A binder for this bacterial CBS domain-containing protein faces a mixed chemical problem. The site consists largely of loops in which greasy leucine, isoleucine and valine side chains lie close to charged arginines and glutamates. A partner has to cover nonpolar surface without stranding a charge or crowding its neighbours.

Target sequence: MEPIRTVDAIMTRQVVTVGMDDTLNTVNAIFHAVKFHHLLVVNEENLLVGVVSDRDVLKAISPYVGTLSETIRDQATLAKRVHQIMSRRLIVVGKDTPIHKAAQLLLDHQVSCLPVTTPELAIEGILTWKDLVKYFVSRNSTVEQSSGQEVQVGDRASSYSGTHQGTNTCSESHG

Starting nanobody (VHH): EVQLVESGGGLVQAGGSLRLSCVASGIDIEDDALAWYRQPPGNERDWVATIASGITNYADSVKGRFTVSRDNAKNTLYLQMNSLEPEDTATYYCWDLADGIWGQGTLVTVSS

A model of the two together, with the target as the first chain:
Amino acid sequence: MEPIRTVDAIMTRQVVTVGMDDTLNTVNAIFHAVKFHHLLVVNEENLLVGVVSDRDVLKAISPYVGTLSETIRDQATLAKRVHQIMSRRLIVVGKDTPIHKAAQLLLDHQVSCLPVTTPELAIEGILTWKDLVKYFVSRNSTVEQSSGQEVQVGDRASSYSGTHQGTNTCSESHG
Amino acid sequence: EVQLVESGGGLVQAGGSLRLSCVASGIDIEDDALAWYRQPPGNERDWVATIASGITNYADSVKGRFTVSRDNAKNTLYLQMNSLEPEDTATYYCWDLADGIWGQGTLVTVSS
Repeated sequence: MEPIRTVDAIMTRQVVTVGMDDTLNTVNAIFHAVKFHHLLVVNEENLLVGVVSDRDVLKAISPYVGTLSETIRDQATLAKRVHQIMSRRLIVVGKDTPIHKAAQLLLDHQVSCLPVTTPELAIEGILTWKDLVKYFVSRNSTVEQSSGQEVQVGDRASSYSGTHQGTNTCSESHG
Repeated sequence: EVQLVESGGGLVQAGGSLRLSCVASGIDIEDDALAWYRQPPGNERDWVATIASGITNYADSVKGRFTVSRDNAKNTLYLQMNSLEPEDTATYYCWDLADGIWGQGTLVTVSS
């Protein structure tokens, strides 16, 4: 008897977040130090309120920052706060959400990952396409044995709100 | 000026229904994570319901009786309360999690 598998069983538990009042200077530094392209944004109660991407930051800061042409006005763009540029559209799941429902949400909303939260939006983890691929490969081993068929995944990239990354936020490039 | 204004509270008999409204001005609440909290007399604020883009969540004590919704065109959050019980007596507050703004509250009194 196989149990119904939920997001809790496969999610990434270590999540890096930023605060709404963090500066873009801080967020930009985080993106340079990591390989993921999205960060989860929390409020003062540590509840999920938004998502910010490295592209959002690049659009918001002056391209002259860190160059010889930099002015005081260019530097001031780094003082902008995360809440001024973050996406407030949240697609989330709970830890008890069945994996197949979570996978459908990723597809339906064309996002690369889902924050996993309590009902009040406290962050408990993140579910990425990488987590799902690992899970489905395990199941496909069982299906492959019974059907004798190997499944090939085509090369495809698509635009999602998230990016890919190991233990981090909504990071994934996906077709 | 940014404000959230709750209305629709009042006195209702047990088993009755009320619909609370929370009208936002000075901010656009579209896509924001929004919540209803309540503060029973002499107690702390308790979470009631949360709405975000892909989910609505409810405290166990109200699940099946309360429904949260929003109308982006009216910049308004709603709480439909059915099958009210005396334990639902509280001041009800809306909260925009992203802007950190609470409304002033609307009192709901449920008589037995």

All structures and binding effects here come from computation, and none is a laboratory measurement. Residues are numbered sequentially along each chain, not by an antibody scheme. Each candidate carries mutations in the binder and is compared with the incumbent, the leading design at that point.

## Candidate 1

Q: What happens with D31Y in CDR1 and G54W in CDR2?

A: Predicted affinity is higher, and this candidate becomes the incumbent. Binder D31 rested against target R88; the tyrosine lies along both R88 and R89 and hydrogen-bonds to R89. Binder G54 had no lasting contact, whereas tryptophan reaches target I91 and the helix residue H109. Both rings plausibly cover unused surface, but their contributions cannot be separated here.

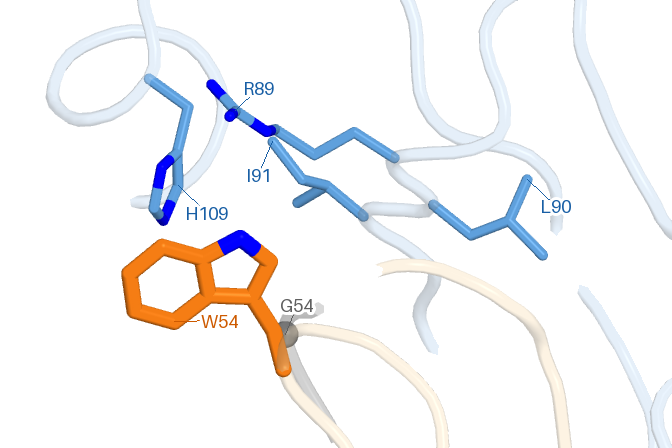
G54W near target R89, L90, I91 and H109, with the old side chain gray, the new one orange and target residues blue. Here and below, any dashes link polar atoms that lie close in one sampled model; a bond that most other predictions lack is treated as absent in the text.

## Candidate 2

Q: How do T50I in CDR2 and L97K in CDR3 fare?

A: The pair is predicted to be very damaging, and no reliable bound arrangement emerges. In the incumbent, binder T50 touches target L121, while binder L97 sits against target L47 and hydrogen-bonds through its backbone to target N43. Lysine would bring a charge to a nonpolar contact, a possible cause, though T50I may contribute.

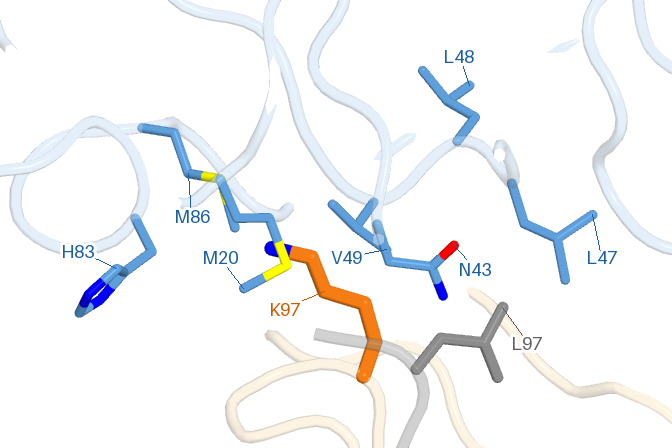
L97K laid onto the earlier pose, near target N43, L47 and V49.

## Candidate 3

Q: What do W54R in CDR2 and L97F in CDR3 do?

A: This is a much poorer predicted binder, with no trustworthy placement on the target. Arginine replaces the ring lying on target I91 and H109 with a flexible cation, near an already positive patch. Phenylalanine keeps binder position 97 nonpolar but may fit badly beside target L47. Either could be responsible.

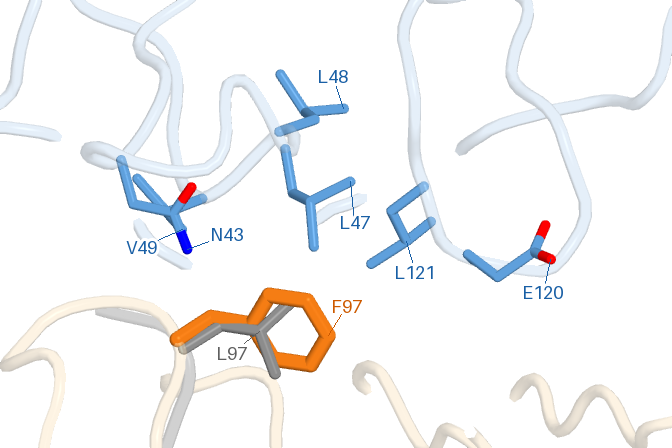
L97F laid onto the earlier pose, near target N43, L47 and L121.

## Candidate 4

Q: What follows from S53Y in CDR2 with L97W in CDR3?

A: Predicted affinity is far lower, and the complex is too uncertain to read. Binder S53 only grazes target R88, R89 and L90, so there may be room for tyrosine. Binder L97 already meets target L47, making the bulky tryptophan the likelier suspect.

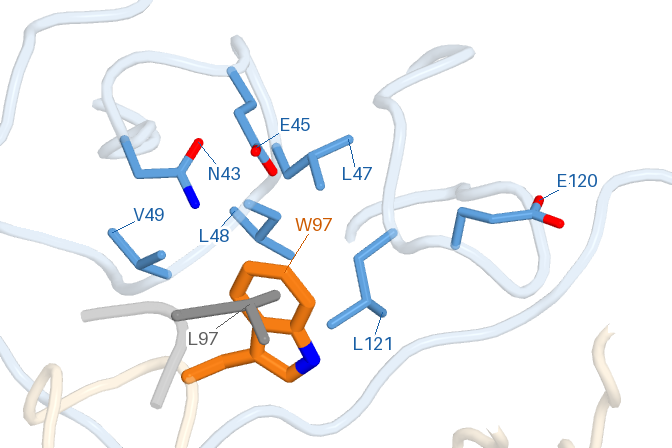
L97W near target N43, E45, L47 and L121.

## Candidate 5

Q: How does the reversion Y31D in CDR1 combine with L97F?

A: The combination is expected to hurt badly, and the binder finds no dependable position. It removes the tyrosine that meets target R88 and R89 and again puts a ring beside target L47. Since the starting design docks with D31, suspicion falls mainly on L97F.

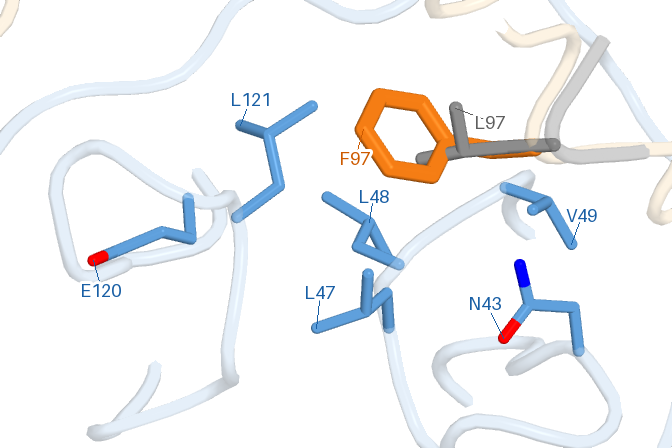
L97F among target N43, L47, V49 and L121.

## Candidate 6

Q: How does Y31D combine with S53Y?

A: The pair is predicted to be advantageous, and both mutations enter the new incumbent. Binder D31 gives up the tyrosine's contact with target R88 but forms a salt bridge with R89. Where serine only brushed the target, binder Y53 leans on R89 and I91, and neighbouring W54 now also reaches target L105.

An arginine offers both a charged tip and a nonpolar stem, so an acid and a ring may suit it well together. Neither mutation is tested alone, but their success here further implicates position 97 in candidates 4 and 5.

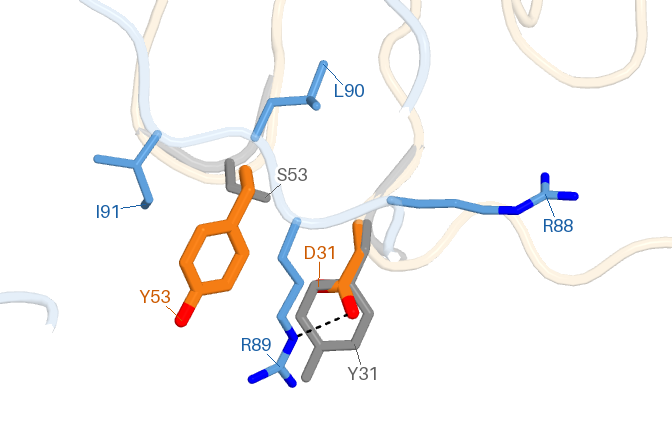
S53Y and Y31D beside target R88, R89, L90 and I91.

## Candidate 7

Q: What is the effect of Y53N and I55N, both in CDR2?

A: Predicted affinity is lower. Binder Y53's contacts with target R89 and I91 give way to a hydrogen bond to the backbone of target L90. Binder I55's nonpolar contact with target V92 likewise becomes a bond to that residue's backbone. Meanwhile binder W54 loses target L105, and binder N57 loses its bond to the backbone of target P119. The new hydrogen bonds apparently do not repay these losses.

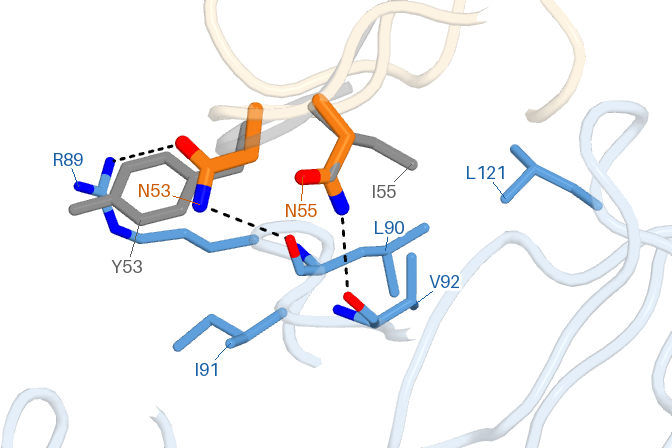
Y53N and I55N along target R89, L90, I91 and V92.

## Candidate 8

Q: What comes of W54S in CDR2 and A98H in CDR3?

A: These mutations are predicted to be very harmful, leaving no credible docked structure. Serine is too small to span target I91, L105 and H109 as tryptophan does. Binder A98 nestles against V49 on a target strand, where histidine may be too large and polar. The blame cannot be divided.

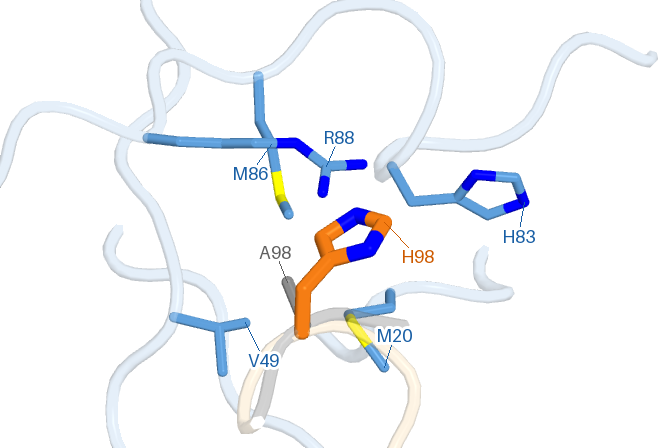
A98H laid onto the earlier pose, near target M20, V49 and M86.

## Candidate 9

Q: How do Y53G in CDR2 and L97I in CDR3 perform?

A: The candidate is a far poorer predicted binder, and its position is unresolved. Glycine removes the ring lying against target R89 and I91 and may loosen the loop. Isoleucine matches leucine in size but branches nearer the backbone, which could disturb the contacts with target L47 and N43.

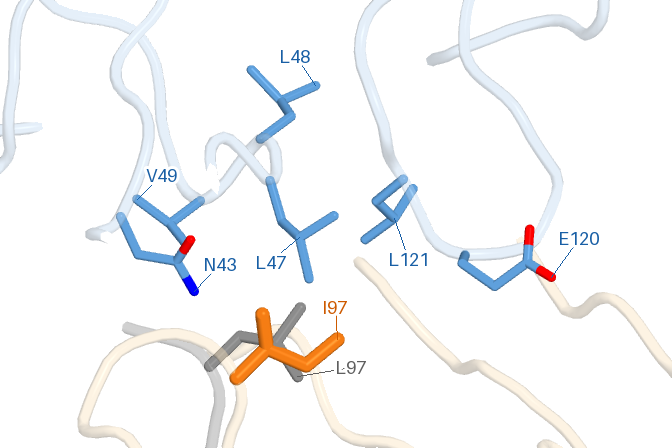
L97I near target N43, L47, V49 and L121.

## Candidate 10

Q: What happens when CDR3 takes both L97F and D99F?

A: Predicted affinity falls sharply, with no convincing complex. Besides changing the leucine beside target L47, this removes binder D99's salt bridge to target R88. Phenylalanine cannot supply that charge pairing, although L97F also fails in candidates that keep D99.

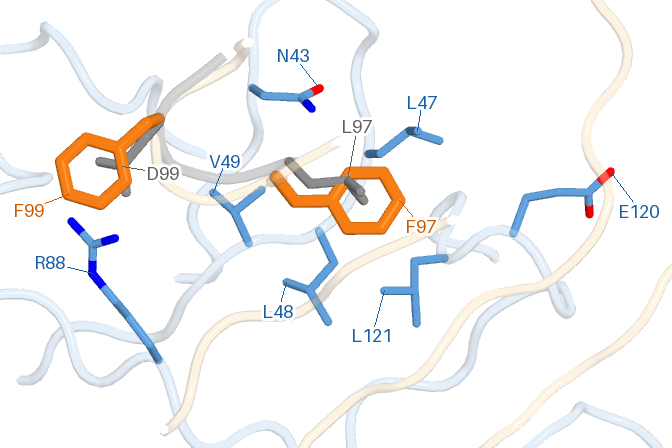
L97F and D99F laid onto the earlier pose, near target N43, L47 and R88.

## Candidate 11

Q: What do Y53S and W54E do to CDR2?

A: They are expected to hurt greatly. Binder S53 hydrogen-bonds to the backbone of target L90 instead of covering R89 and I91. Binder E54 only skims target H109 and leaves I91 and L105. Binder L97 gains a contact with target L121, but N57 loses its bond to target P119. Stripping both rings from this largely nonpolar patch probably explains the drop.

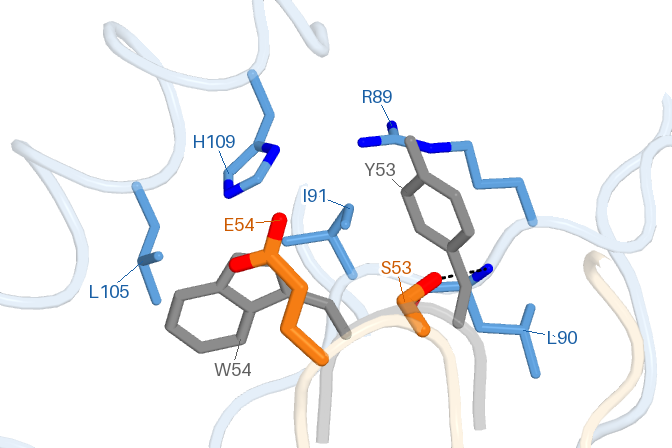
Y53S and W54E near target R89, L90, I91, L105 and H109.

## Candidate 12

Q: How does A52L in CDR2 fare alongside L97F?

A: Predicted affinity is much lower, and no binding mode can be trusted. Binder A52 has no persistent target contact to lose, though leucine could crowd its own loop. Every candidate with L97F has failed, whatever its partner mutation, which suggests that a ring fits poorly by target L47.

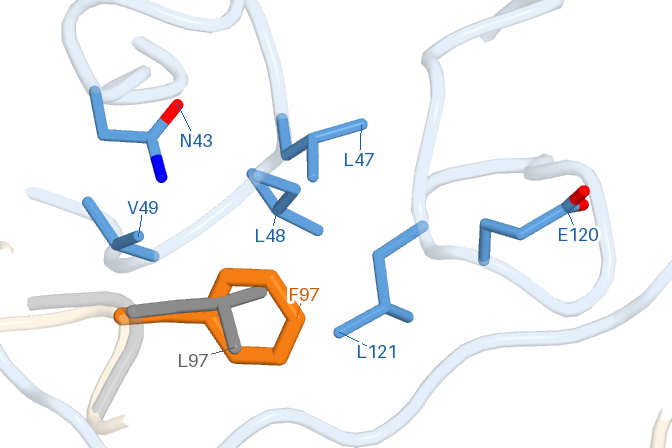
L97F laid onto the earlier pose, beside target N43, L47 and V49.

## Candidate 13

Q: What is the result of A33V in CDR1 and D99E in CDR3?

A: The pair is predicted to be severely damaging, and the docking becomes uncertain. Binder A33 lightly touches target L90 and L121, where valine may lack room. Glutamate keeps binder D99's charge, but its extra carbon could misalign the salt bridge to target R88. Both explanations remain conjecture.

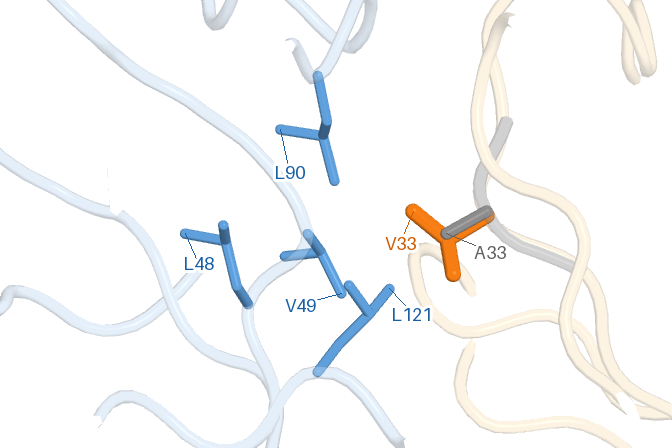
A33V laid onto the earlier pose, near target V49, L90 and L121.

## Candidate 14

Q: What does Y53S do when paired with W54D?

A: This makes a much poorer predicted binder. Binder S53 again trades target R89 and I91 for a bond to the L90 backbone, while D54 keeps none of tryptophan's contacts. The backbone of target P119 now bonds to binder T50 instead of N57, and binder L97 reaches target L121. As in candidate 11, these gains seem unable to replace the rings.

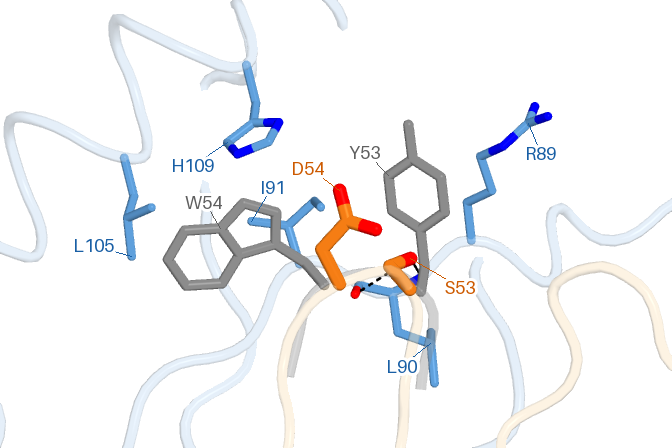
Y53S and W54D near target R89, L90, I91, L105 and H109.

## Candidate 15

Q: How do T50I and I55L, both in CDR2, turn out?

A: They are predicted to be strongly harmful. Yet binder position 50 still touches target L121, and position 55 still touches target V92. The contacts do not explain the loss; side-chain shape or the missing threonine hydroxyl may matter.

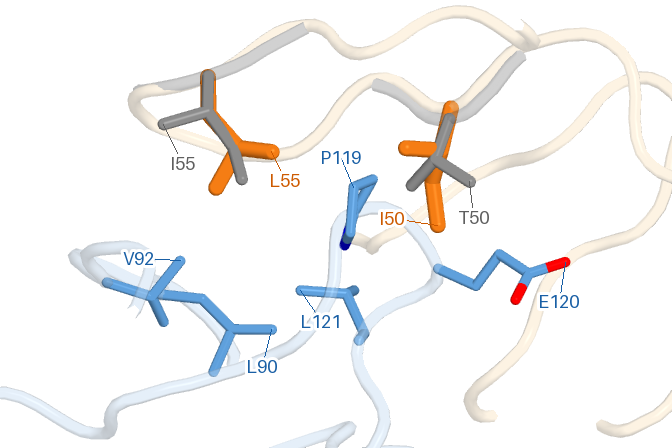
T50I and I55L near target V92, P119 and L121.

## Candidate 16

Q: What follows from E30S and A33D in CDR1?

A: Predicted affinity drops steeply, and the binder has no well-defined placement. Binder E30 makes no regular contact with the target. A33D, however, would put a charge beside target L90 and L121, and the cost of burying it is the more plausible cause.

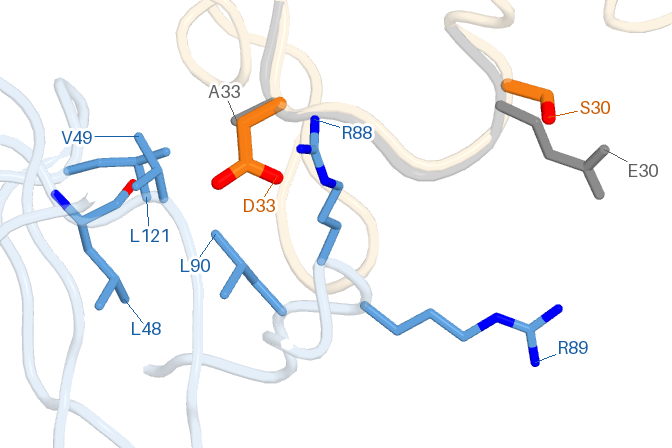
A33D and E30S laid onto the earlier pose, near target R88, R89, L90 and L121.

## Candidate 17

Q: What is the effect of Y53W with I55L in CDR2?

A: The pair is expected to hurt substantially. Binder W53 retains target R89 but loses I91, while L55 stays against target V92. The larger ring may fit less well, but I55L also appears in candidate 15 and could account for much of both losses.

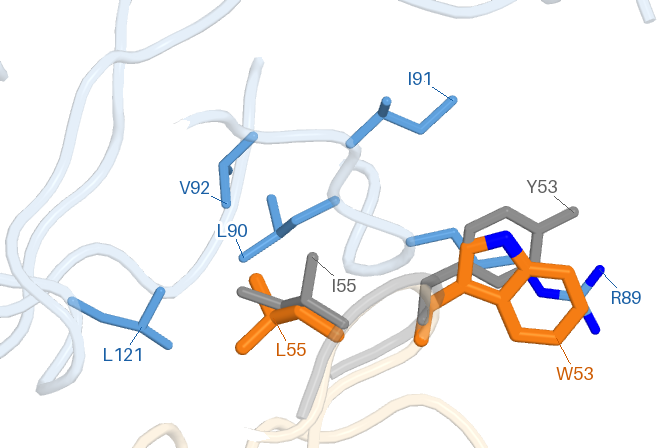
Y53W and I55L beside target R89, I91 and V92.

## Candidate 18

Q: How do D32Y in CDR1 and D99N in CDR3 fare?

A: Predicted affinity is far lower, without a reliable model of the complex. In the incumbent, both aspartates form salt bridges with target R88. Tyrosine and asparagine are neutral, so the arginine loses its charge partners. This suggests that the pairing anchors the binder, without showing which aspartate matters more.

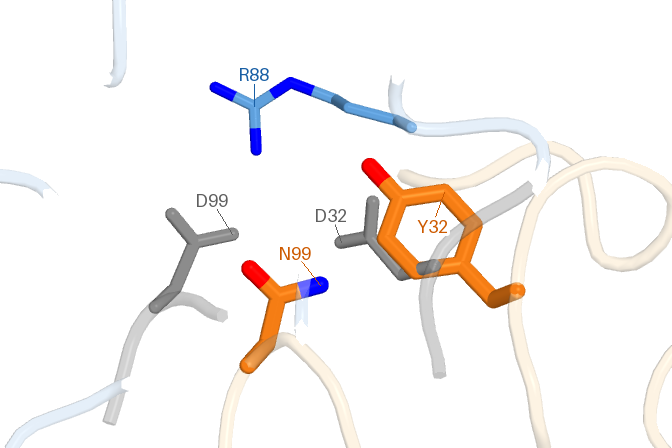
D32Y and D99N around target R88.

## What the target wants

Candidate 6 is the best design overall. It is a far better predicted binder than the start, although its modelled interface is only moderately confident. Because position 31 returns to aspartate, the net mutations are S53Y and G54W.

Final sequence: EVQLVESGGGLVQAGGSLRLSCVASGIDIEDDALAWYRQPPGNERDWVATIAYWITNYADSVKGRFTVSRDNAKNTLYLQMNSLEPEDTATYYCWDLADGIWGQGTLVTVSS

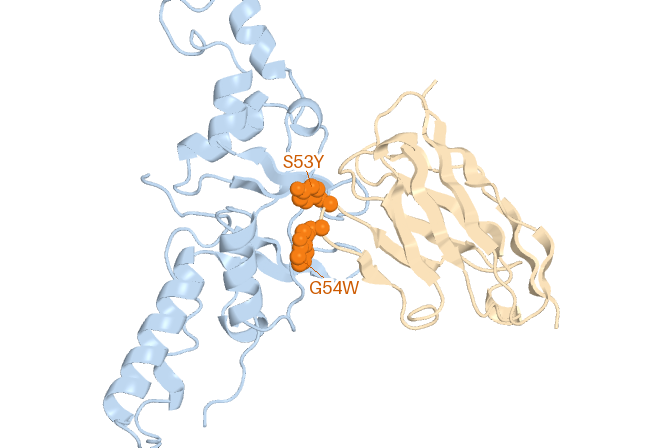
The final complex, with the target pale blue, the binder pale orange and side chains that differ from the start as orange spheres.

The predictions favor acids facing the target's arginines: binder D32 and D99 for R88, and D31 for R89. They also favor broad nonpolar cover from CDR2, with Y53 on target R89 and I91, W54 across target I91, L105 and H109, and I55 on target V92. Binder T50 meets target L121, while N57 and framework W47 hold the region around target P119. In CDR3, W95 lies against target E45 and L47, leucine appears to suit position 97 beside target L47 and N43, and small A98 fits against target V49.

Since mutations come in pairs, these preferences are inferences. The predictions argue against replacing L97, enlarging or charging A33, enlarging A98, neutralizing the acids at target R88, and exchanging the CDR2 rings for small or charged side chains. Even conservative swaps such as I55L and D99E appear only in much poorer predicted binders, so exact shape seems to matter alongside chemistry.